Designing a minibinder against CutC

The surface that this binder covers on CutC, a PF03932 family protein from Aliivibrio fischeri, is made mostly of loops. It offers exposed backbone groups, several acidic side chains and a small nonpolar patch of proline and isoleucine.

Target sequence: MSIQIEVCIDNLESLHNAITGGADRIELCSSLALGGLTPSFGFMKKAAEISPIPVYAMIRPRQGDFLYDNDDIAAMISDIQAAKLAGLQGVVFGVLKANGDIDMPLSARLMKIANDNDLGVTFHRAIDQCSNYKKAIENIAELGCERILTSGLAANAYDGINVLADMVKLANGRFDILAGAGVTAENAKEIIEKTGVKEVHLSGKSTRPSKMKLILDGVKMGAGDLDDFIVPVTDAKKIDAVKQRIK

Starting binder, 69 residues: MTVADLTDEERRAFERFLARARKNPGARINDIADDFAEEAVGDSEDLALRPRGWSLARLMRRAIAELRR

The two are predicted to dock like this:
């Protein structure tokens, strides 16, 4: 009945902040800077122990596209099984063919593993890269996913409002549309009212400084744009602000 | 979780909500599933009951999806 707020996180500090801010579901990832990859088993297990709300693990074995070979699919199957073993409630995945259609045989294999393990499934933003989203909506219904995470084929959900509204109509109550990318306290209510989505997705992104007392210039662990001494975190106040605006 | 795992009371509620879904083919599956779970285990403050509620909702969702194939 009420609008559901999903918060994506890639560290345990953010998990606590998302819960404090009033999240209804967690999307558990590694490496949100890359759009979210599969979290480690230890991270899954600890999140399951901490969280009083459902936790869905991203199942995405590498950055880049959603064209997976047999080795990738085998890794994804193992990771779905690991999500169950860790005590999680669901998984998130998306698989495409090179032509921009959903890969229905491979997606059905992953769905079977998830269903056999009593896990819910979100189809992620791979749908925003589909050549025919109306066909994709019917494919998602056939697969039996609980929802899709989408920005409406746009850079952000606000710019995707018209497509999001059409997706809600086409889904016709068979599964939910989860509006994501750029959802804020300022735009969430308008997105909901104009589209009819019942779920919104955000990270509530902020930062805090490292507590390191020694910081050396010129020594970096990752890509040049990343600062090793700034910790990206979910801001509980940003999550609460969305919650208050969409009450 | 399967229907075989339901208590007698849960099974009776399951049948009522599945009948509601059959009578209302345009209703949102997740609304009916969440309502079933809330009735079956309550909106309990006992955190130990929340995982069972989530499994019940998923069971109902799958049953309705199968009904609407």
């Amino acid at each position: 009945m009420s609008i559901q707020i999903e918060v994506c996180i890639d560290n345990l500090e953010s998990l606590h902040n998302a819960i404090t801010g009033g999240a209804d579901r967690i999307e558990l990832c590694s490496s949100l800077a890359l759009g979210g990859l599969t979290p480690s088993f230890g991270f899954m297990k600890k999140a399951a122990e901490i969280s009083p709300i459902p936790v869905y693990a991203m199942i995405r074995p590498r950055q880049g596209d959603f064209l997976y070979d047999n080795d990738d699919i085998a890794a994804m199957i193992s990771d779905i099984q690991a999500a169950k073993l860790a005590g999680l409630q669901g998984v998130v995945f998306g698989v495409l063919k090179a032509n921009g259609d959903i890969d229905m045989p491979l997606s059905a294999r992953l769905m079977k593993i998830a269903n056999d393990n009593d896990l819910g499934v979100t189809f992620h933003r791979a749908i925003d890269q589909c050549s025919n989203y109306k066909k994709a909506i019917e494919n998602i219904a056939e697969l039996g996913c609980e929802r899709i995470l989408t920005s409406g084929l746009a850079a952000n959900a606000y710019d995707g409002i018209n497509v999001l509204a059409d997706m809600v109509k086409l889904a016709n109550g068979r599964f939910d549309i989860l509006a994501g990318a750029g959802v804020t306290a300022e735009n969430a209510k308008e997105i909901i009212e104009k589209t009819g989505v019942k779920e919104v997705h955000l990270s509530g992104k902020s930062t805090r400084p490292s507590k390191m007392k020694l910081i050396l210039d010129g020594v970096k662990m990752g890509a040049g744009d990343l600062d090793d001494f700034i910790v990206p975190v979910t801001d509980a106040k940003k999550i609460d602000a969305v919650k208050q605006r969409i009450k | 979780m399967t229907v075989a795992d339901l208590t007698d009371e849960e099974r009776r509620a399951f049948e009522r909500f599945l009948a509601r879904a059959r009578k209302n083919p345009g209703a949102r599956i997740n609304d009916i599933a969440d309502d079933f779970a809330e009735e079956a285990v309550g909106d309990s403050e006992d955190l130990a009951l929340r995982p069972r509620g989530w499994s019940l909702a998923r069971l109902m969702r799958r049953a309705i999806a199968e009904l609407r194939r």

Every structure and binding outcome described here is a computational prediction, not a measurement.

At the start, binder residues R28, I29 and N30 meet the target around G173, R174 and D176. Along the binder's helix 3, R50 and W54 cover the target's P52 region, while R58 and R61 reach its D118 and E146. Each round alters the baseline, the best design so far, and its substitutions are carried forward only if the design improves. Substitutions always refer to the binder.

1. With R28M, R58T and R69H installed, the design is predicted to be a far inferior binder. In the baseline, loop residue R28 forms a salt bridge with target D176, R58 forms one with target D118, and R69 only grazes target E142. The variant cannot be placed reliably, so its contacts are unknown. Removing positive charges that face acidic residues is a plausible cause.

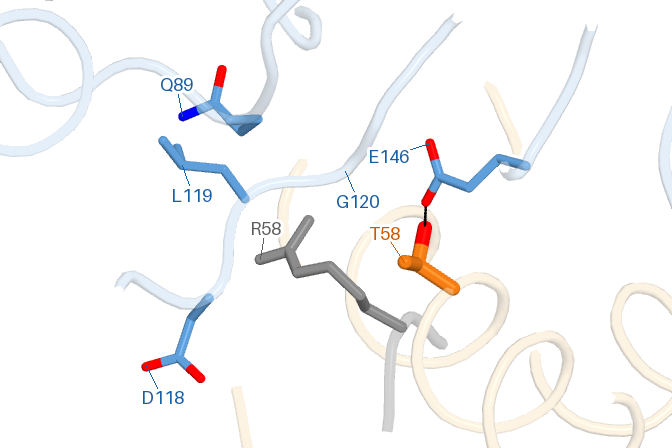
R58T beside target Q89, D118, L119 and E146, with the old side chain gray, the new one orange and target residues blue. Only one of the repeated predictions is pictured each time, with dashes for its possible hydrogen bonds; the text counts only contacts that most of the models share.

2. For the binder carrying D31I, R50V and W54I, modelled association is strongly disfavored relative to the baseline. Beforehand, W54 lies against target P52, I53, P54 and Q89, R50 hydrogen-bonds to the target's P52 backbone, and D31 brushes target M1. No dependable complex emerges afterward. Short, branched side chains may lack the necessary reach and also suit helices less well.

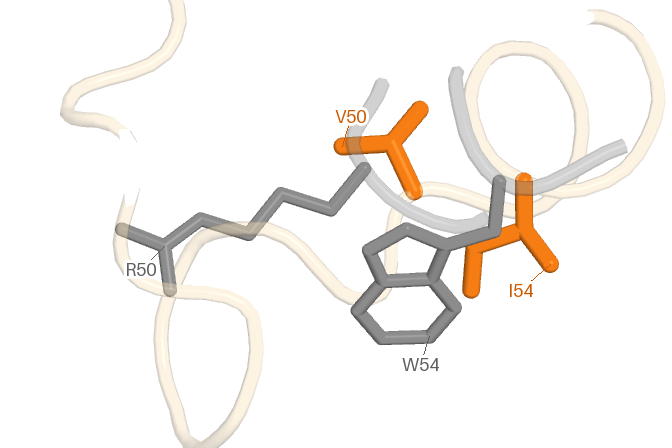
W54I and R50V, with the old binder superimposed on the new pose.

3. As for N30T, R62N and R68W, this binder is expected to hold the target much more loosely. N30, in helix 2, hydrogen-bonds to target D176 and the E146 backbone. In helix 3, R62 lies near target N115 and R68 skims target G173. The new arrangement is uncertain, so losing the N30 bonds is only one possible explanation.

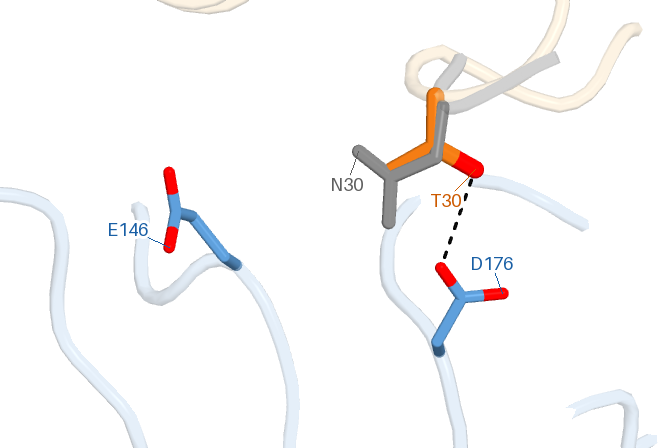
N30T with target E146 and D176.

4. Applied to this binder, A65V is predicted to be beneficial for binding. The alanine in helix 3 has no persistent target contact, whereas valine just reaches target G144. A slightly larger nonpolar group may fill space at the interface edge, although so light a touch hardly explains the gain. V65 joins the baseline.

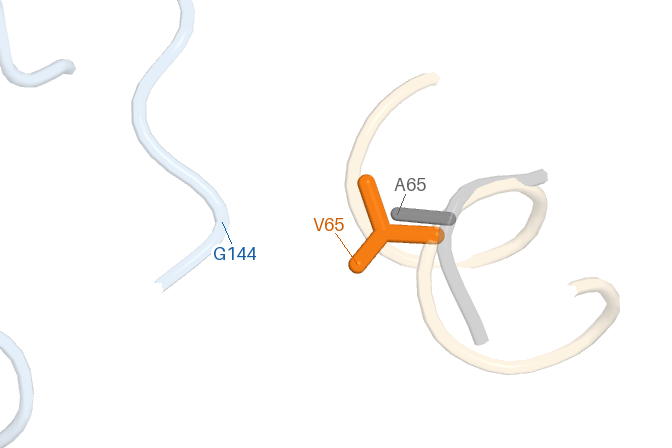
A65V with target G144.

5. For this binder, A27S, W54M and R58H together are roughly binding-neutral in the prediction. Serine, like alanine, grazes target G173. Methionine keeps target P54 and Q89 but gives up P52 and I53. Histidine loses the salt bridge to target D118, yet rests against D118, L119 and G120 and hydrogen-bonds to the Q89 and G120 backbones. The retained packing and backbone bonding may be enough to compensate.

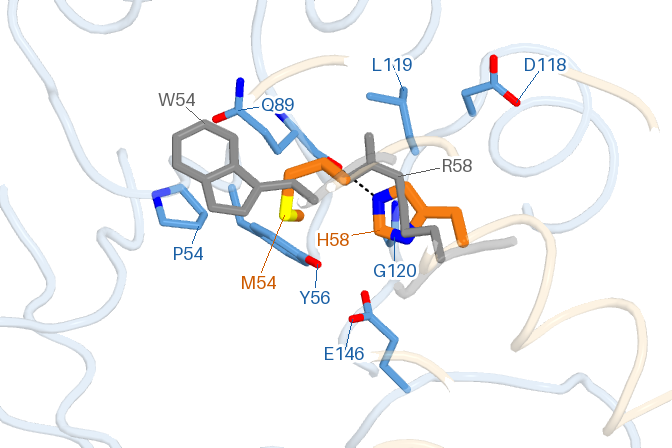
R58H and W54M with target P54, Q89, D118, L119 and G120.

6. With D34R, D46S and M60L installed, the design is computed to be a slightly inferior binder. None of the original residues contacts the target steadily. Now R34 leans on target M1 and S46 bonds to the target's P52 backbone, while L60 stays clear. However, binder R50 and W54 both lose their hold on P52, so the new contacts may come at the expense of better ones.

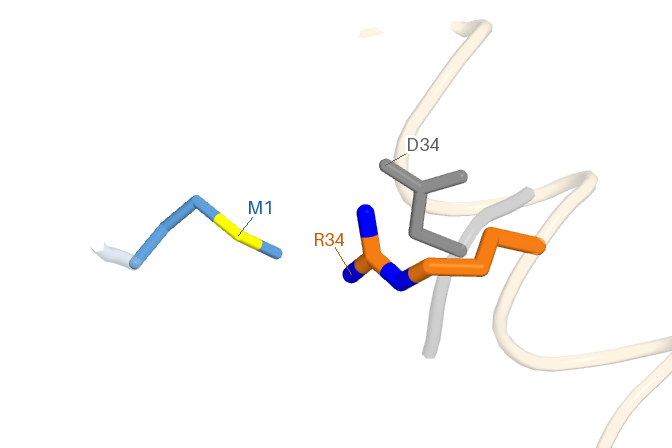
D34R with target M1.

7. For the binder carrying R28Q, W54L and R58N, predicted association is heavily disfavored. Q28 still meets target G173 but lacks the D176 salt bridge. L54 retains only target Q89, and N58 only a bond to the target's D118 backbone. Binder D31 and R61 gain salt bridges, but R61 loses backbone bonds to target G144 and C145. Compared with round 5, positions 54 and 58 cover less surface, which probably contributes alongside the change at 28.

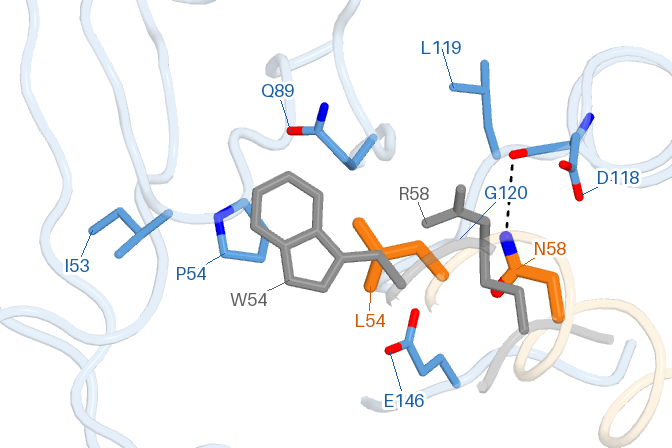
R58N and W54L with target I53, P54, Q89, D118 and L119.

8. Applied together, A19E, D35E and F36Y are predicted to be neutral for binding. Position 19 in helix 1 and position 36 in helix 2 make no lasting target contact in either form. E35 gives up only a faint touch on target M1, so little is at stake.

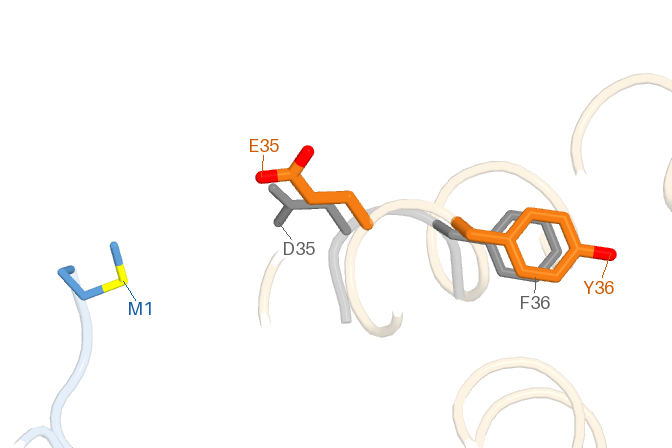
D35E and F36Y with target M1.

9. For this binder, D31F, R58V and V65K greatly hinder modelled binding. D31 and V65 touch the target only lightly, whereas R58 engages target Q89, D118 and L119. The variant has no trustworthy placement. Valine lacks arginine's reach and polar groups, making position 58 a likely contributor, though the favorable V65 is lost too.

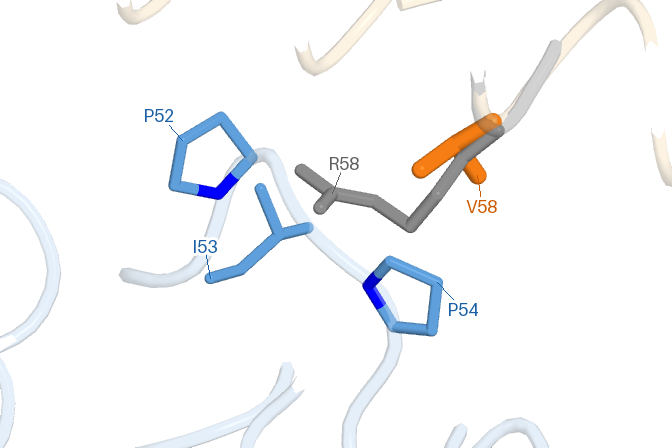
R58V with target P52, I53 and P54, the old binder superimposed on the new pose.

10. With I29L, N30H and S55N installed, the design is expected to prove a far poorer binder. I29 ordinarily shares a backbone hydrogen bond with target G173 and rests on R174. N30 links target E146 and D176, and S55 grazes target D118. The new contacts cannot be assigned, but the closely fitted start of helix 2 may not accommodate the altered shapes.

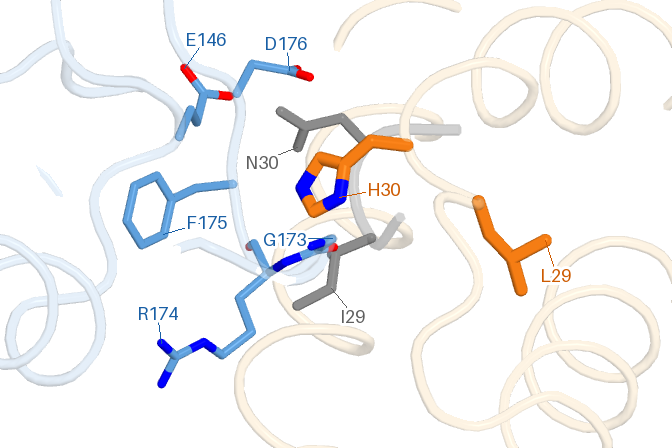
N30H and I29L with target E146, G173, R174 and D176.

11. For the binder carrying A40M, computed association is on par with the baseline. Neither side chain at this helix 2 position holds the target. Contacts shift elsewhere, with binder R62 gaining a bond to target N115 and binder R58 losing one to target Q89, without evident net benefit.

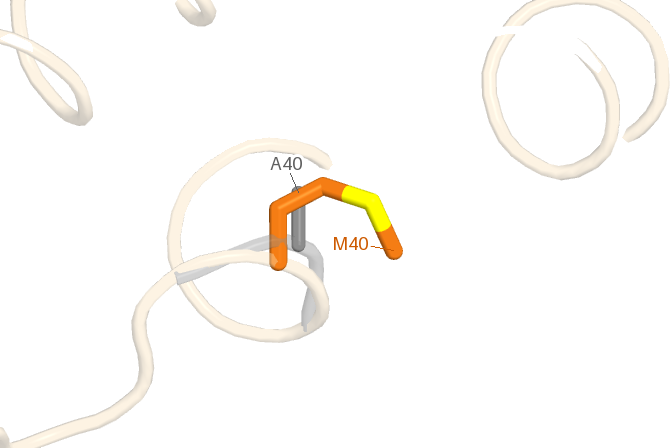
A40M on the binder.

12. As for L49I, the binder is predicted to hold the target about as well as before. Neither isomer contacts the target steadily from this helix 3 site. Binder R61 trades backbone bonds to target G144 and C145 for a salt bridge with E146, one of several shifts that appear to balance.

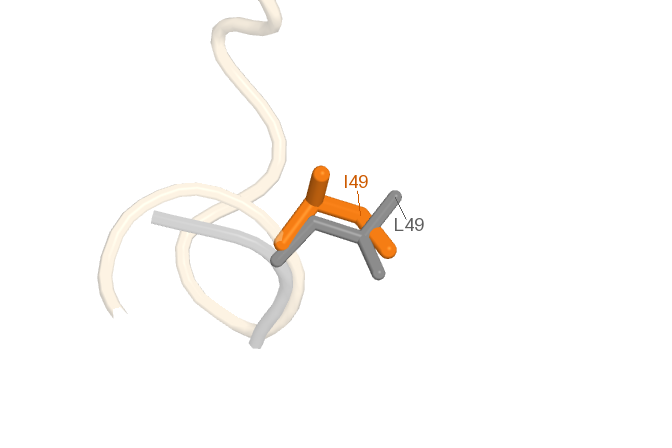
L49I on the binder.

13. Applied alone, M60L is predicted to be neutral for binding. This helix 3 position remains off the interface, although nearby binder R62 gains bonds to target N115 and the L119 backbone. The slight loss in round 6 therefore probably involves D34R or D46S.

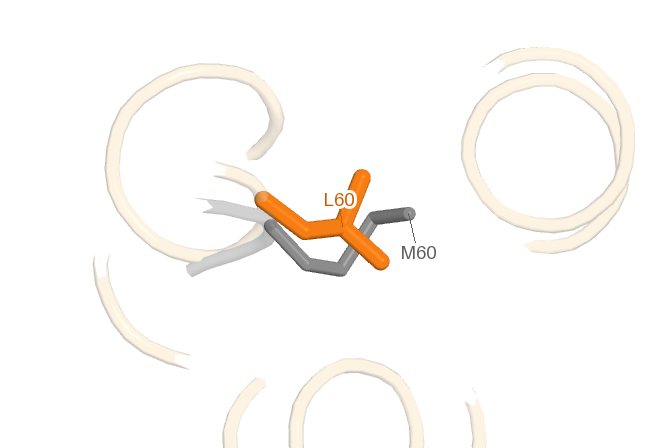
M60L on the binder.

14. For this binder, N30Q, D35V and R69N are about binding-neutral in the model. Q30 merely brushes target D176, without asparagine's hydrogen bonds. V35 leaves target M1, and N69 loses the bond that baseline R69 makes to the target's E142 backbone. Binder R58 switches its salt bridge from target D118 to E146 and bonds to target Y56, perhaps compensating. Lost N30 bonds alone thus seem insufficient to explain rounds 3 and 10.

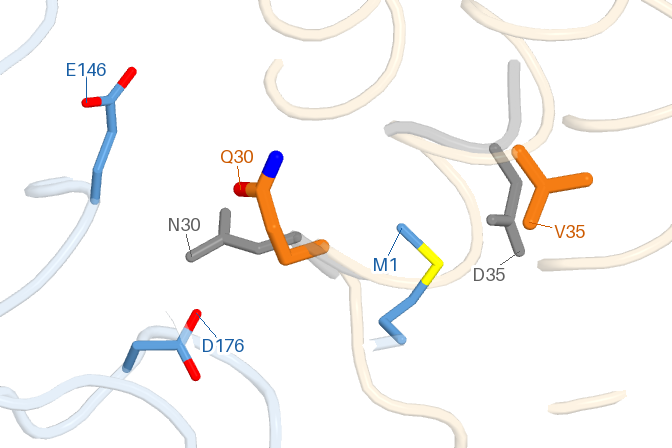
N30Q and D35V with target M1, E146 and D176.

15. With E45K, L47F and P51R installed, the design is predicted to be a superior binder. None of the old residues holds the target steadily, and of the new ones only F47 does, settling against target P52. Replacing proline may regularize helix 3, and added positive charge may suit the acidic surface, but the effects cannot be separated. All three enter the baseline.

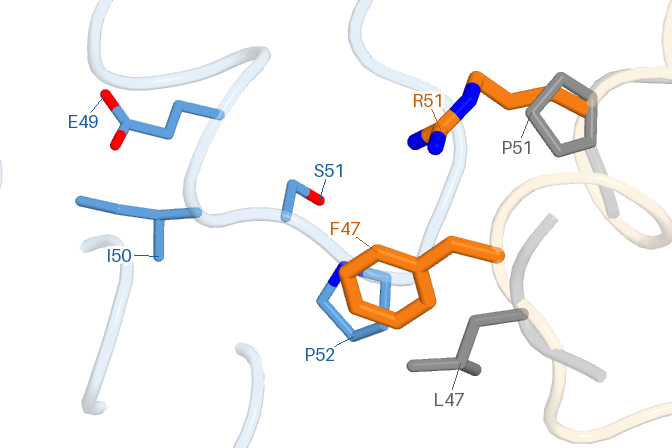
L47F and P51R with target E49, I50, S51 and P52.

16. For the binder carrying I32L, A40M and F47L, modelled association is favored over the baseline. The restored leucine now rests on target P52 as phenylalanine does, so that contact needs no aromatic ring. Positions 32 and 40 in helix 2 remain off the interface, and binder R58 loses its bond to the target's Q89 backbone. The contacts do not explain the gain, which might reflect packing within the binder. All three are carried forward.

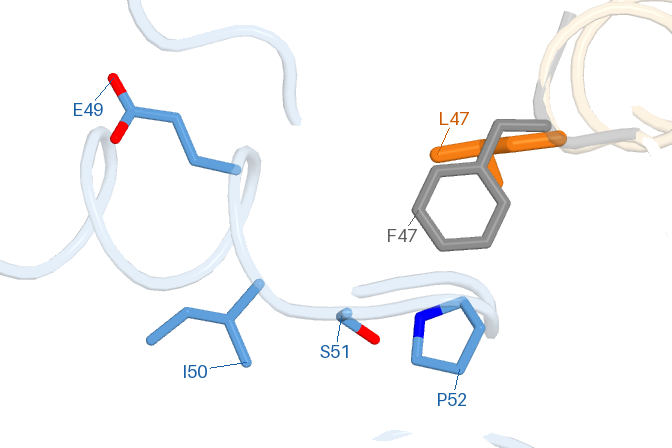
F47L with target E49, I50, S51 and P52.

17. As for D31M, the binder is expected to hold the target much as the baseline does. Either side chain only skims target M1 from helix 2. Binder R58 regains its backbone bond to target Q89 while binder R61 loses one to target R174, apparently an even exchange.

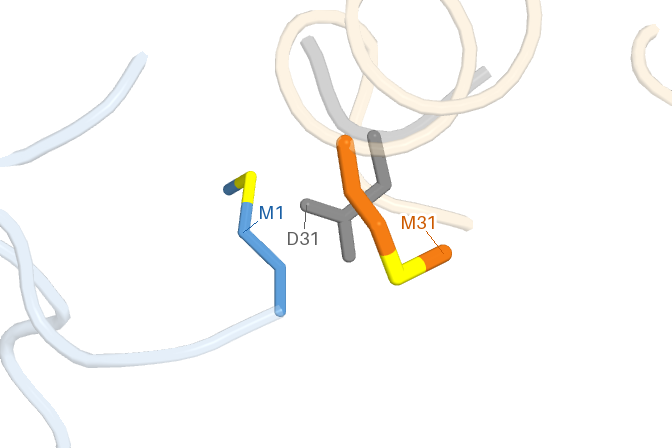
D31M with target M1.

The best design is that of round 16, which differs from the start by I32L, A40M, E45K, P51R and A65V. It is predicted to bind far better than the starting design, with a confidently modelled interface.

Final sequence: MTVADLTDEERRAFERFLARARKNPGARINDLADDFAEEMVGDSKDLALRRRGWSLARLMRRAIVELRR

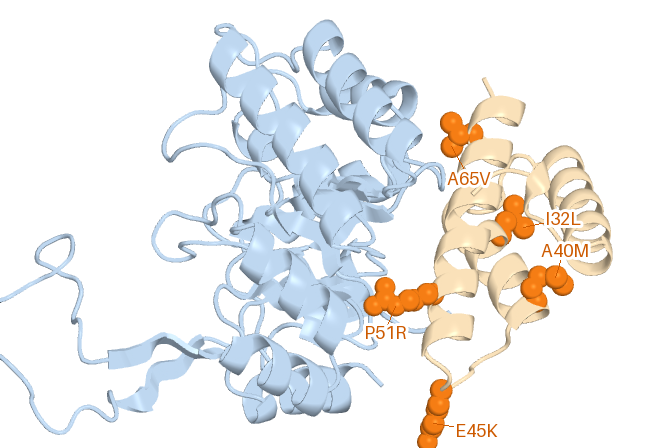
The final complex, with the target pale blue, the binder pale orange and side chains that differ from the start as orange spheres.

The predictions favor a binder that pairs with this target's acidic residues and exposed backbone. Binder R28 forms a salt bridge with target D176, I29 fits against target G173 and R174, and N30 bonds to target E146 and D176, with glutamine tolerated in one combination. In helix 3, long, positive R58 and R62 pair with target D118, while R61 bonds to the target backbone at G144, C145 and R174. Binder R50, R51 and R69 reach the backbones of target P52, A48 and E142, respectively.

Nonpolar side chains complete the favored interface: a broad W54 and a leucine at 47 over the target's proline patch, and valine at 65, the only substitution to improve predicted binding alone. Methionine at 54 with histidine at 58 is tolerated. The predictions argue against combinations that remove R28, put leucine or isoleucine at 54, shorten 58 to threonine, valine or asparagine, or place threonine or histidine at 30, although none of these changes is tested by itself.